Engineer: The target is CbpM, a chaperone modulatory protein from Coxiella burnetii, and our binder is a nanobody.

Target sequence: MTKQIIKGIIIERSSPLKIDELSQAVHLRREIIIEMVEHRLIEPEGSSPTSWKFDNVCLKRAKIAASFYRDLEINMPGIAIALDLLDKIEHLEQRLRTLERFENQE

Starting nanobody: QVQLQESGGGLVQPGGSLRLSCAASGFTFGEVLMSWVRQAPGEGREWVSFIAVRIGPAYYADSVKGRFTIARDNVKNTLYLLMDSLKSDDTAVYYCAKIELISESSVRFYWGQGTQVTVSS

Co-folded model of the target and the binder:
Amino acid sequence: MTKQIIKGIIIERSSPLKIDELSQAVHLRREIIIEMVEHRLIEPEGSSPTSWKFDNVCLKRAKIAASFYRDLEINMPGIAIALDLLDKIEHLEQRLRTLERFENQE
Amino acid sequence: QVQLQESGGGLVQPGGSLRLSCAASGFTFGEVLMSWVRQAPGEGREWVSFIAVRIGPAYYADSVKGRFTIARDNVKNTLYLLMDSLKSDDTAVYYCAKIELISESSVRFYWGQGTQVTVSS
């Protein structure tokens, strides 16, 4: 449903978004998206805001960052730390699930 | 149901110390991201610290580095904020938060009700 709303078409693959499309998708002003890039919360292809292309990884990460920005109202350095910690937690949880499968085979 | 209850706030003189507690229920401290956030009168929220409670280390805002320490007690399911060298600028309501990644693109925040810290002579 959300994919159809973005452009009135179904976007089912990692078609790159331009900055205004990302801004609309996460409901934040363009200036905030630029701050996210400057703090390396997201890393688009391209050399300037008008040429940036945001893939699906950028979109997912920007959605999480937007939640921190709006709901915790913390600055970009704090959001960067939070995202790094969440990535670390997810990685460790995946490793634990792998080890649990091997233990259950005994 | 996730519930967080802060306590330990109060009135303290500049240079003093306090220990805040955040009692958690409805989940066990495993690999979760916990945070302290504060809000001074008439101002927006200010992040104070994060911890991934099992793996650490803790991270602190520049304004509190060297003065505040986040700690945990997994037996009591309780998060602490140890505050030293308190200044008037530390006056705020302090909130404990649990941060949960619920999908690859969304997070949920669970908040306590807050505890008041007042630093004045």

Where is the site?

Analyst: It covers helices and a connecting loop between target Lys60 and Leu96, numbering each chain sequentially rather than by antibody convention. All structures and outcomes here are computed predictions, not experimental results.

Engineer: Each step mutates the template, our best binder so far. Binder Glu31, in CDR1, only grazes target Ile89 and Glu93. After glutamate 31 to phenylalanine, is it predicted to bind more or less avidly?

Analyst: Slightly more avidly, it seems. The ring rests on target Ile89, Leu92 and Leu96, a hydrophobic patch that probably suits it better than an acid. Phe31 enters the template.

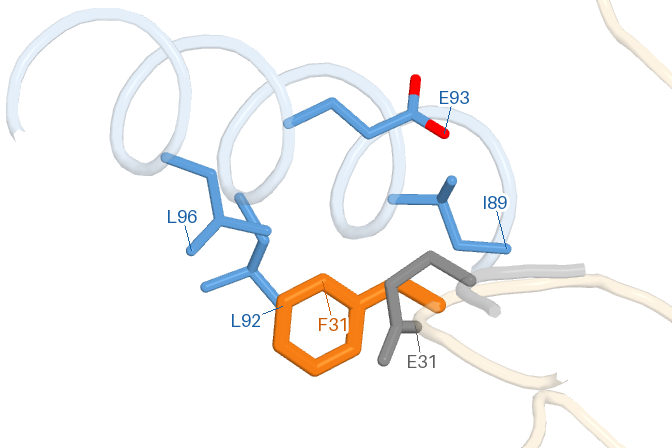
Glutamate 31 to phenylalanine, with the old side chain gray, the new one orange, and target Ile89, Leu92, Glu93 and Leu96 blue. The close-ups each come from a single predicted structure, whose polar contacts are dashed; some don't hold up in repeat predictions, and the text doesn't count them.

Engineer: Binder Ser103, in CDR3, has no lasting target contact. Tell me plainly whether serine 103 to leucine helps or harms binding.

Analyst: Neither, really, in the prediction. Leucine finds no stable partner either, which may explain it. The template stays.

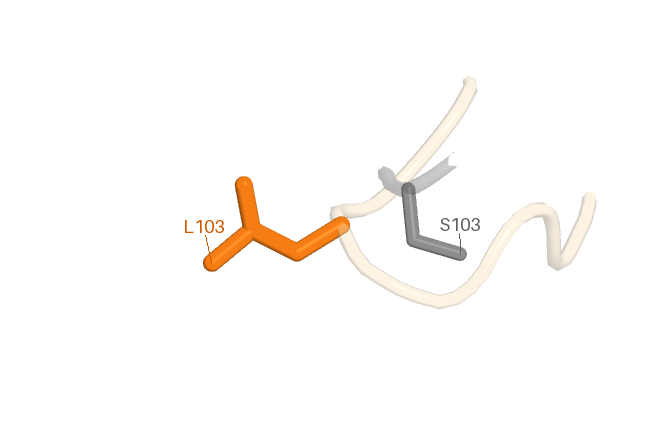
Serine 103 to leucine, with no target residue near enough to show.

Engineer: Nearby, binder Ser105 lies against target Lys60 and Lys63. What's the verdict on serine 105 to phenylalanine?

Analyst: Unfavourable, with weaker predicted binding, so serine stays. The ring keeps both lysines and adds target Ile11, but binder Phe31 and Phe50 lose some contacts. Its bulk may shift the interface.

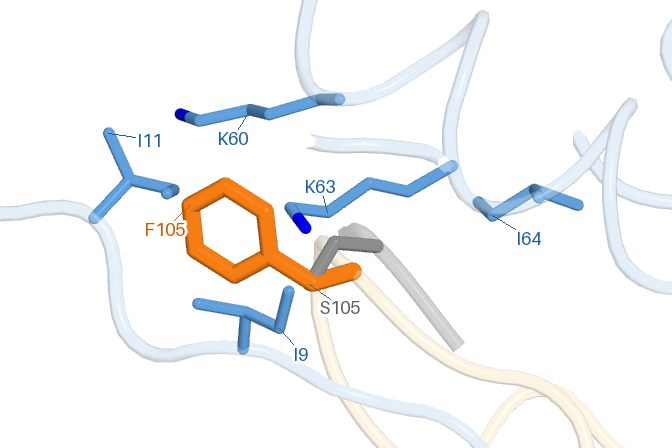
Serine 105 to phenylalanine, beside target Ile11, Lys60 and Lys63.

Engineer: In CDR3, Leu101 touches target Ile64, and Glu104 forms a salt bridge with target Lys60. What happens to binding with leucine 101 to arginine plus glutamate 104 to aspartate?

Analyst: It is predicted to go up, and both join the template. Arg101 bridges to target Asp87 and Glu90, while Asp104 keeps the lysine. The new charge pairing is a plausible cause, though neither mutation is tested alone.

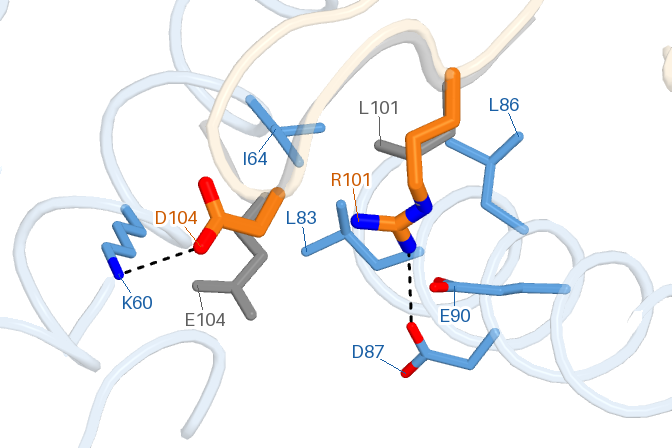
Leucine 101 to arginine and glutamate 104 to aspartate, with target Lys60, Ile64, Asp87 and Glu90.

Engineer: Binder Phe109, in CDR3, sits against target Ser67, Phe68, Asp71 and Leu72. Evaluate phenylalanine 109 to leucine against the template.

Analyst: It is expected to underperform, and is dropped. Leucine retains only target Phe68 and Leu72, and may fill this space less well than an aromatic ring.

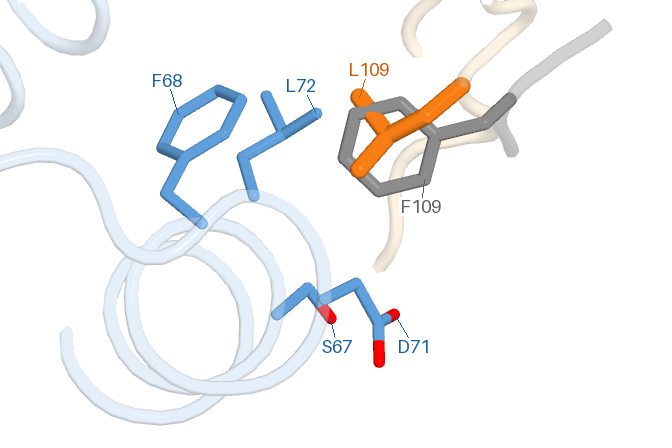
Phenylalanine 109 to leucine, among target Ser67, Phe68, Asp71 and Leu72.

Engineer: Binder Phe31 covers target Ile89, Leu92 and Leu96. Does phenylalanine 31 to glutamine push affinity up or down?

Analyst: Down, by prediction. Glutamine misses target Leu96, and binder Ala52 and Ile55 lose target Ile89. Looser packing may contribute. Phe31 stays.

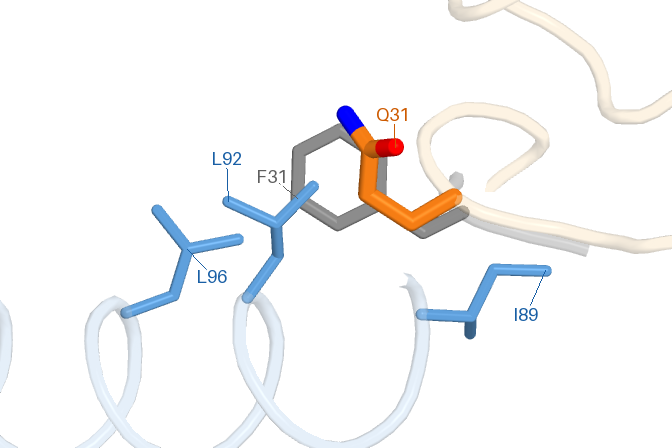
Phenylalanine 31 to glutamine, beside target Ile89, Leu92 and Leu96.

Engineer: Binder Ala52, in CDR2, touches target Leu85 and Ile89. After alanine 52 to aspartate, is binding more or less avid?

Analyst: Less avid, as modelled, so alanine remains. Aspartate keeps only target Ile89, and burying a charge against hydrophobic side chains is probably costly.

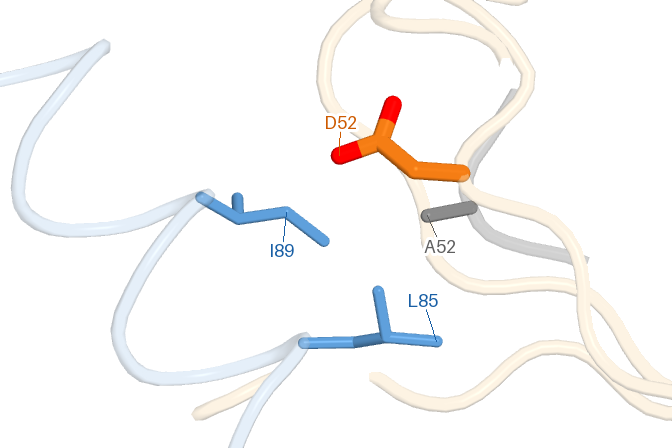
Alanine 52 to aspartate, next to target Leu85 and Ile89.

Engineer: Binder Phe31 meets target Ile89, Leu92 and Leu96, and binder Ser105 meets target Lys60 and Lys63. Does phenylalanine 31 to valine with serine 105 to glutamine help or harm?

Analyst: It harms predicted binding, and neither is kept. Valine reaches only target Ile89, while glutamine keeps target Lys60 and hydrogen-bonds to Lys63. Lost packing may outweigh that bond, but the effects can't be separated.

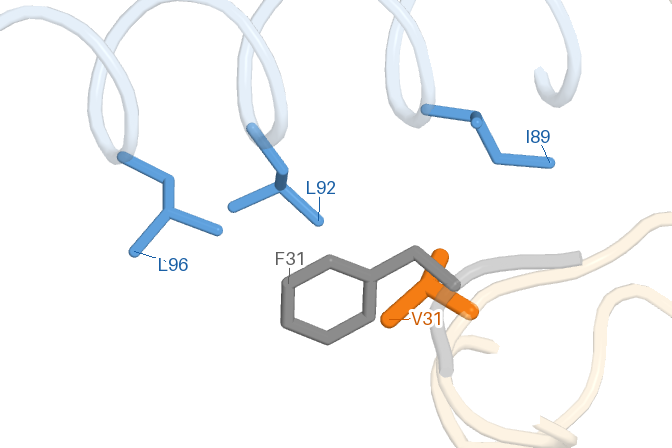
Phenylalanine 31 to valine, with target Ile89, Leu92 and Leu96.

Engineer: Binder Tyr59, in CDR2, leans on target Ile81 and Leu85. What's the verdict on tyrosine 59 to glycine?

Analyst: Neutral. Predicted binding is about the same, and the template stands. Glycine merely brushes target Ile81, so the ring seems dispensable, unless new framework contacts with the target loop compensate.

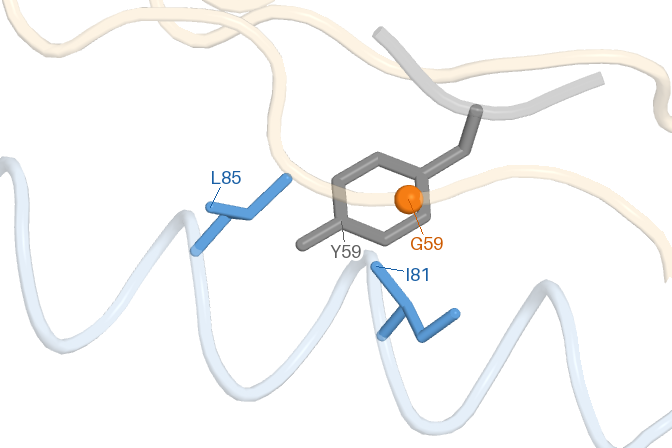
Tyrosine 59 to glycine, near target Ile81 and Leu85.

Engineer: Binder Ile55, in CDR2, touches target Ile89 and Leu92, and binder Phe109 touches target Ser67, Phe68, Asp71 and Leu72. What happens with isoleucine 55 to valine plus phenylalanine 109 to arginine?

Analyst: Computed binding goes down, so both are discarded. Valine meets target Lys88 and Leu92. Arginine hydrogen-bonds to target Ser67 and forms a salt bridge with Asp71, but loses Phe68. That aromatic contact may matter more, though this step alone can't assign blame.

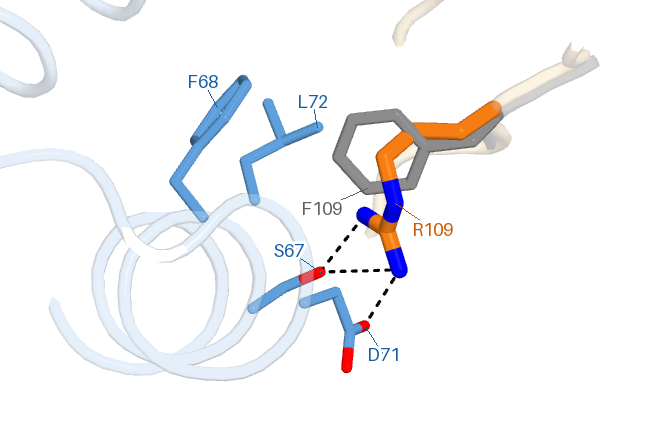
Phenylalanine 109 to arginine, among target Ser67, Phe68, Asp71 and Leu72.

Engineer: Back to binder Phe31, on target Ile89, Leu92 and Leu96. How does phenylalanine 31 to aspartate compare with the template?

Analyst: It is predicted to fall slightly short, and isn't kept. Aspartate hardly reaches the patch, and target Glu93 may repel it.

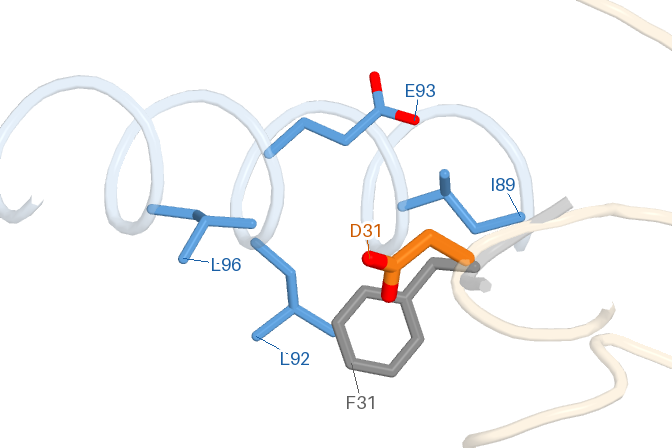
Phenylalanine 31 to aspartate, beside target Ile89, Leu92, Glu93 and Leu96.

Engineer: Binder Val107, in CDR3, contacts target Ile64. In your view, does valine 107 to leucine move affinity up or down?

Analyst: Neither direction, the prediction suggests, so valine stays. Leucine adds target Ser67 and Phe68, but binder Phe109 loses that serine, so packing may just be redistributed.

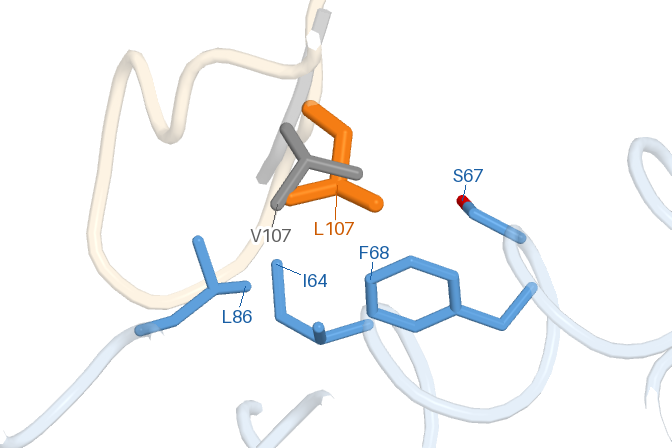
Valine 107 to leucine, with target Ile64, Ser67, Phe68 and Leu86.

Engineer: Phenylalanine 31 to asparagine again replaces the ring lying on target Ile89, Leu92 and Leu96. Is binding more or less avid?

Analyst: Apparently neither; modelled binding looks unchanged, and Phe31 stays. Asparagine only skims the patch, so the contacts don't explain why it fares better than glutamine. A ring is evidently not essential here.

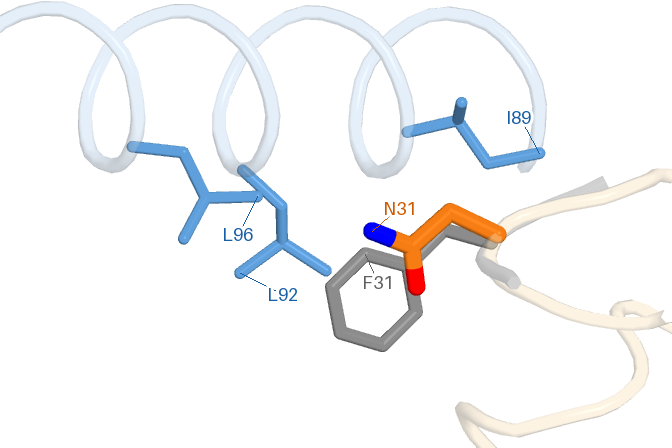
Phenylalanine 31 to asparagine, near target Ile89, Leu92 and Leu96.

Engineer: Binder Phe31 covers that same patch, and binder Arg101 pairs with target Asp87 and Glu90. Does phenylalanine 31 to glutamate with arginine 101 to tryptophan help or harm?

Analyst: It harms predicted binding greatly, and both are dropped. Glutamate sits against the like charge of target Glu93. Tryptophan touches target Leu86 and Glu90, but both salt bridges vanish. Since Glu31 is only slightly inferior in the first step, the change at 101 probably matters considerably, though it isn't isolated.

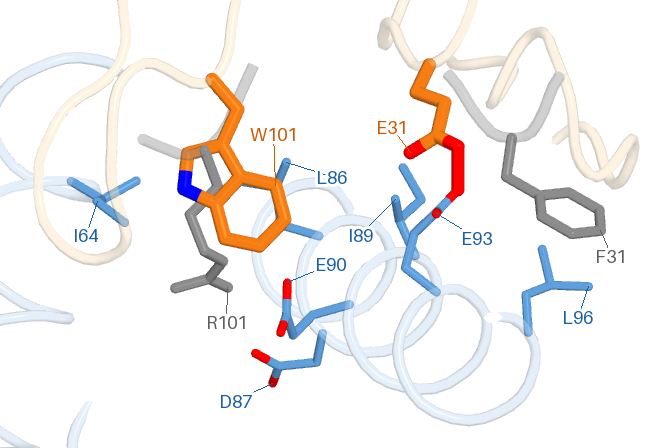
Arginine 101 to tryptophan and phenylalanine 31 to glutamate, with target Leu86, Asp87, Ile89, Glu90 and Glu93.

Engineer: Binder Phe109 still rests on target Ser67, Phe68, Asp71 and Leu72. What's the verdict on phenylalanine 109 to tryptophan?

Analyst: Favourable: predicted binding improves, and Trp109 enters the template. It touches target Phe68 and Leu72, just as leucine does, so those partners alone don't explain it. The larger ring may reseat the binder, whose framework Arg45 and Trp47 gain backbone-to-backbone hydrogen bonds with target Glu73.

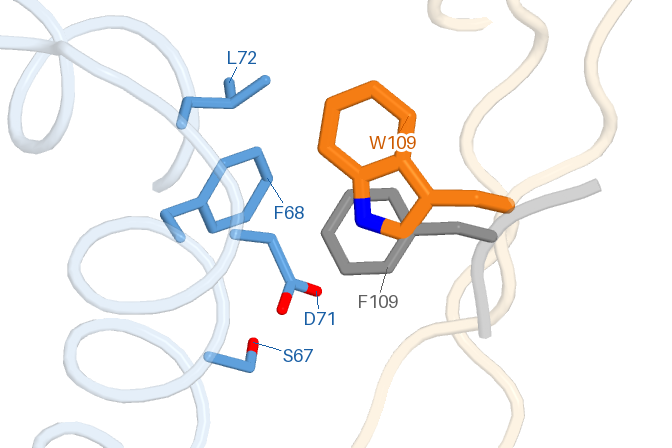
Phenylalanine 109 to tryptophan, among target Ser67, Phe68, Asp71 and Leu72.

Engineer: Binder Ile55 now contacts target Lys88, Ile89 and Leu92. What happens to binding with isoleucine 55 to valine alone?

Analyst: It is expected to stay put, and isoleucine remains. Valine gives up target Ile89 at little apparent cost, which points to Arg109 as the liability in the earlier pair, albeit on a different template.

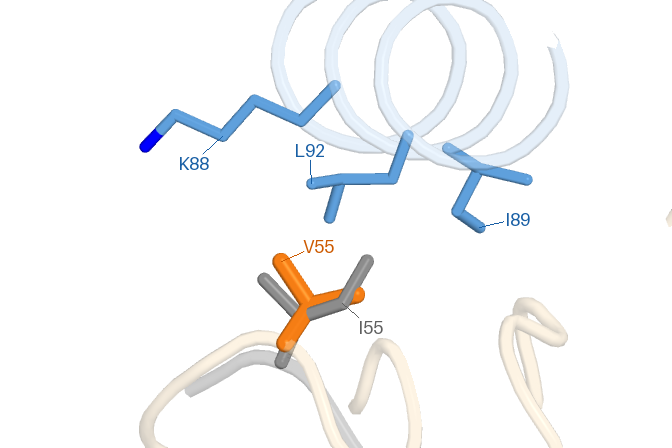
Isoleucine 55 to valine, beside target Lys88, Ile89 and Leu92.

Engineer: Which design comes out best?

Analyst: The one carrying Phe31, Arg101, Asp104 and Trp109. It is predicted to be far better than the start, with a confidently modelled interface.

Final nanobody: QVQLQESGGGLVQPGGSLRLSCAASGFTFGFVLMSWVRQAPGEGREWVSFIAVRIGPAYYADSVKGRFTIARDNVKNTLYLLMDSLKSDDTAVYYCAKIERISDSSVRWYWGQGTQVTVSS

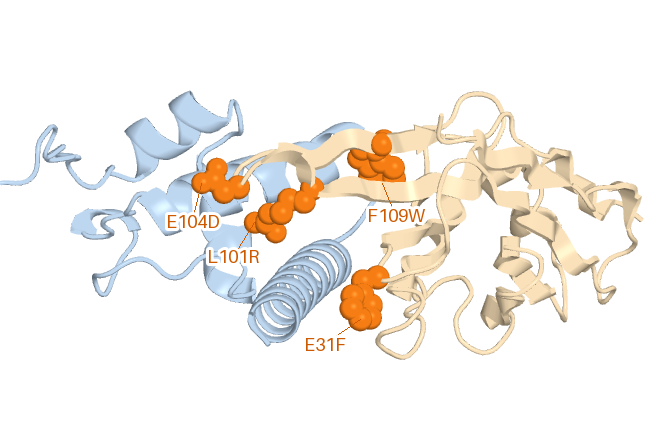
The final complex, with the target pale blue, the binder pale orange and side chains that differ from the start as orange spheres.

Engineer: So what does this target want from a binder?

Analyst: The predictions favour hydrophobic packing flanked by matched charges. That means a large aromatic at binder position 109 against target Phe68 and Leu72, arginine at 101 facing target Asp87 and Glu90, and an acid at 104 beside target Lys60. Phenylalanine at 31 suits target Ile89, Leu92 and Leu96, though asparagine does about as well. Binder Leu33, Trp47 and Phe50 cover the hydrophobic centre but are never varied, while positions 55, 59, 103 and 107 tolerate the substitutions tried.

The predictions disfavour acids, glutamine and possibly valine at 31, aspartate at 52, a bulky ring at 105, leucine and probably arginine at 109, and, most likely, giving up the salt bridges at 101.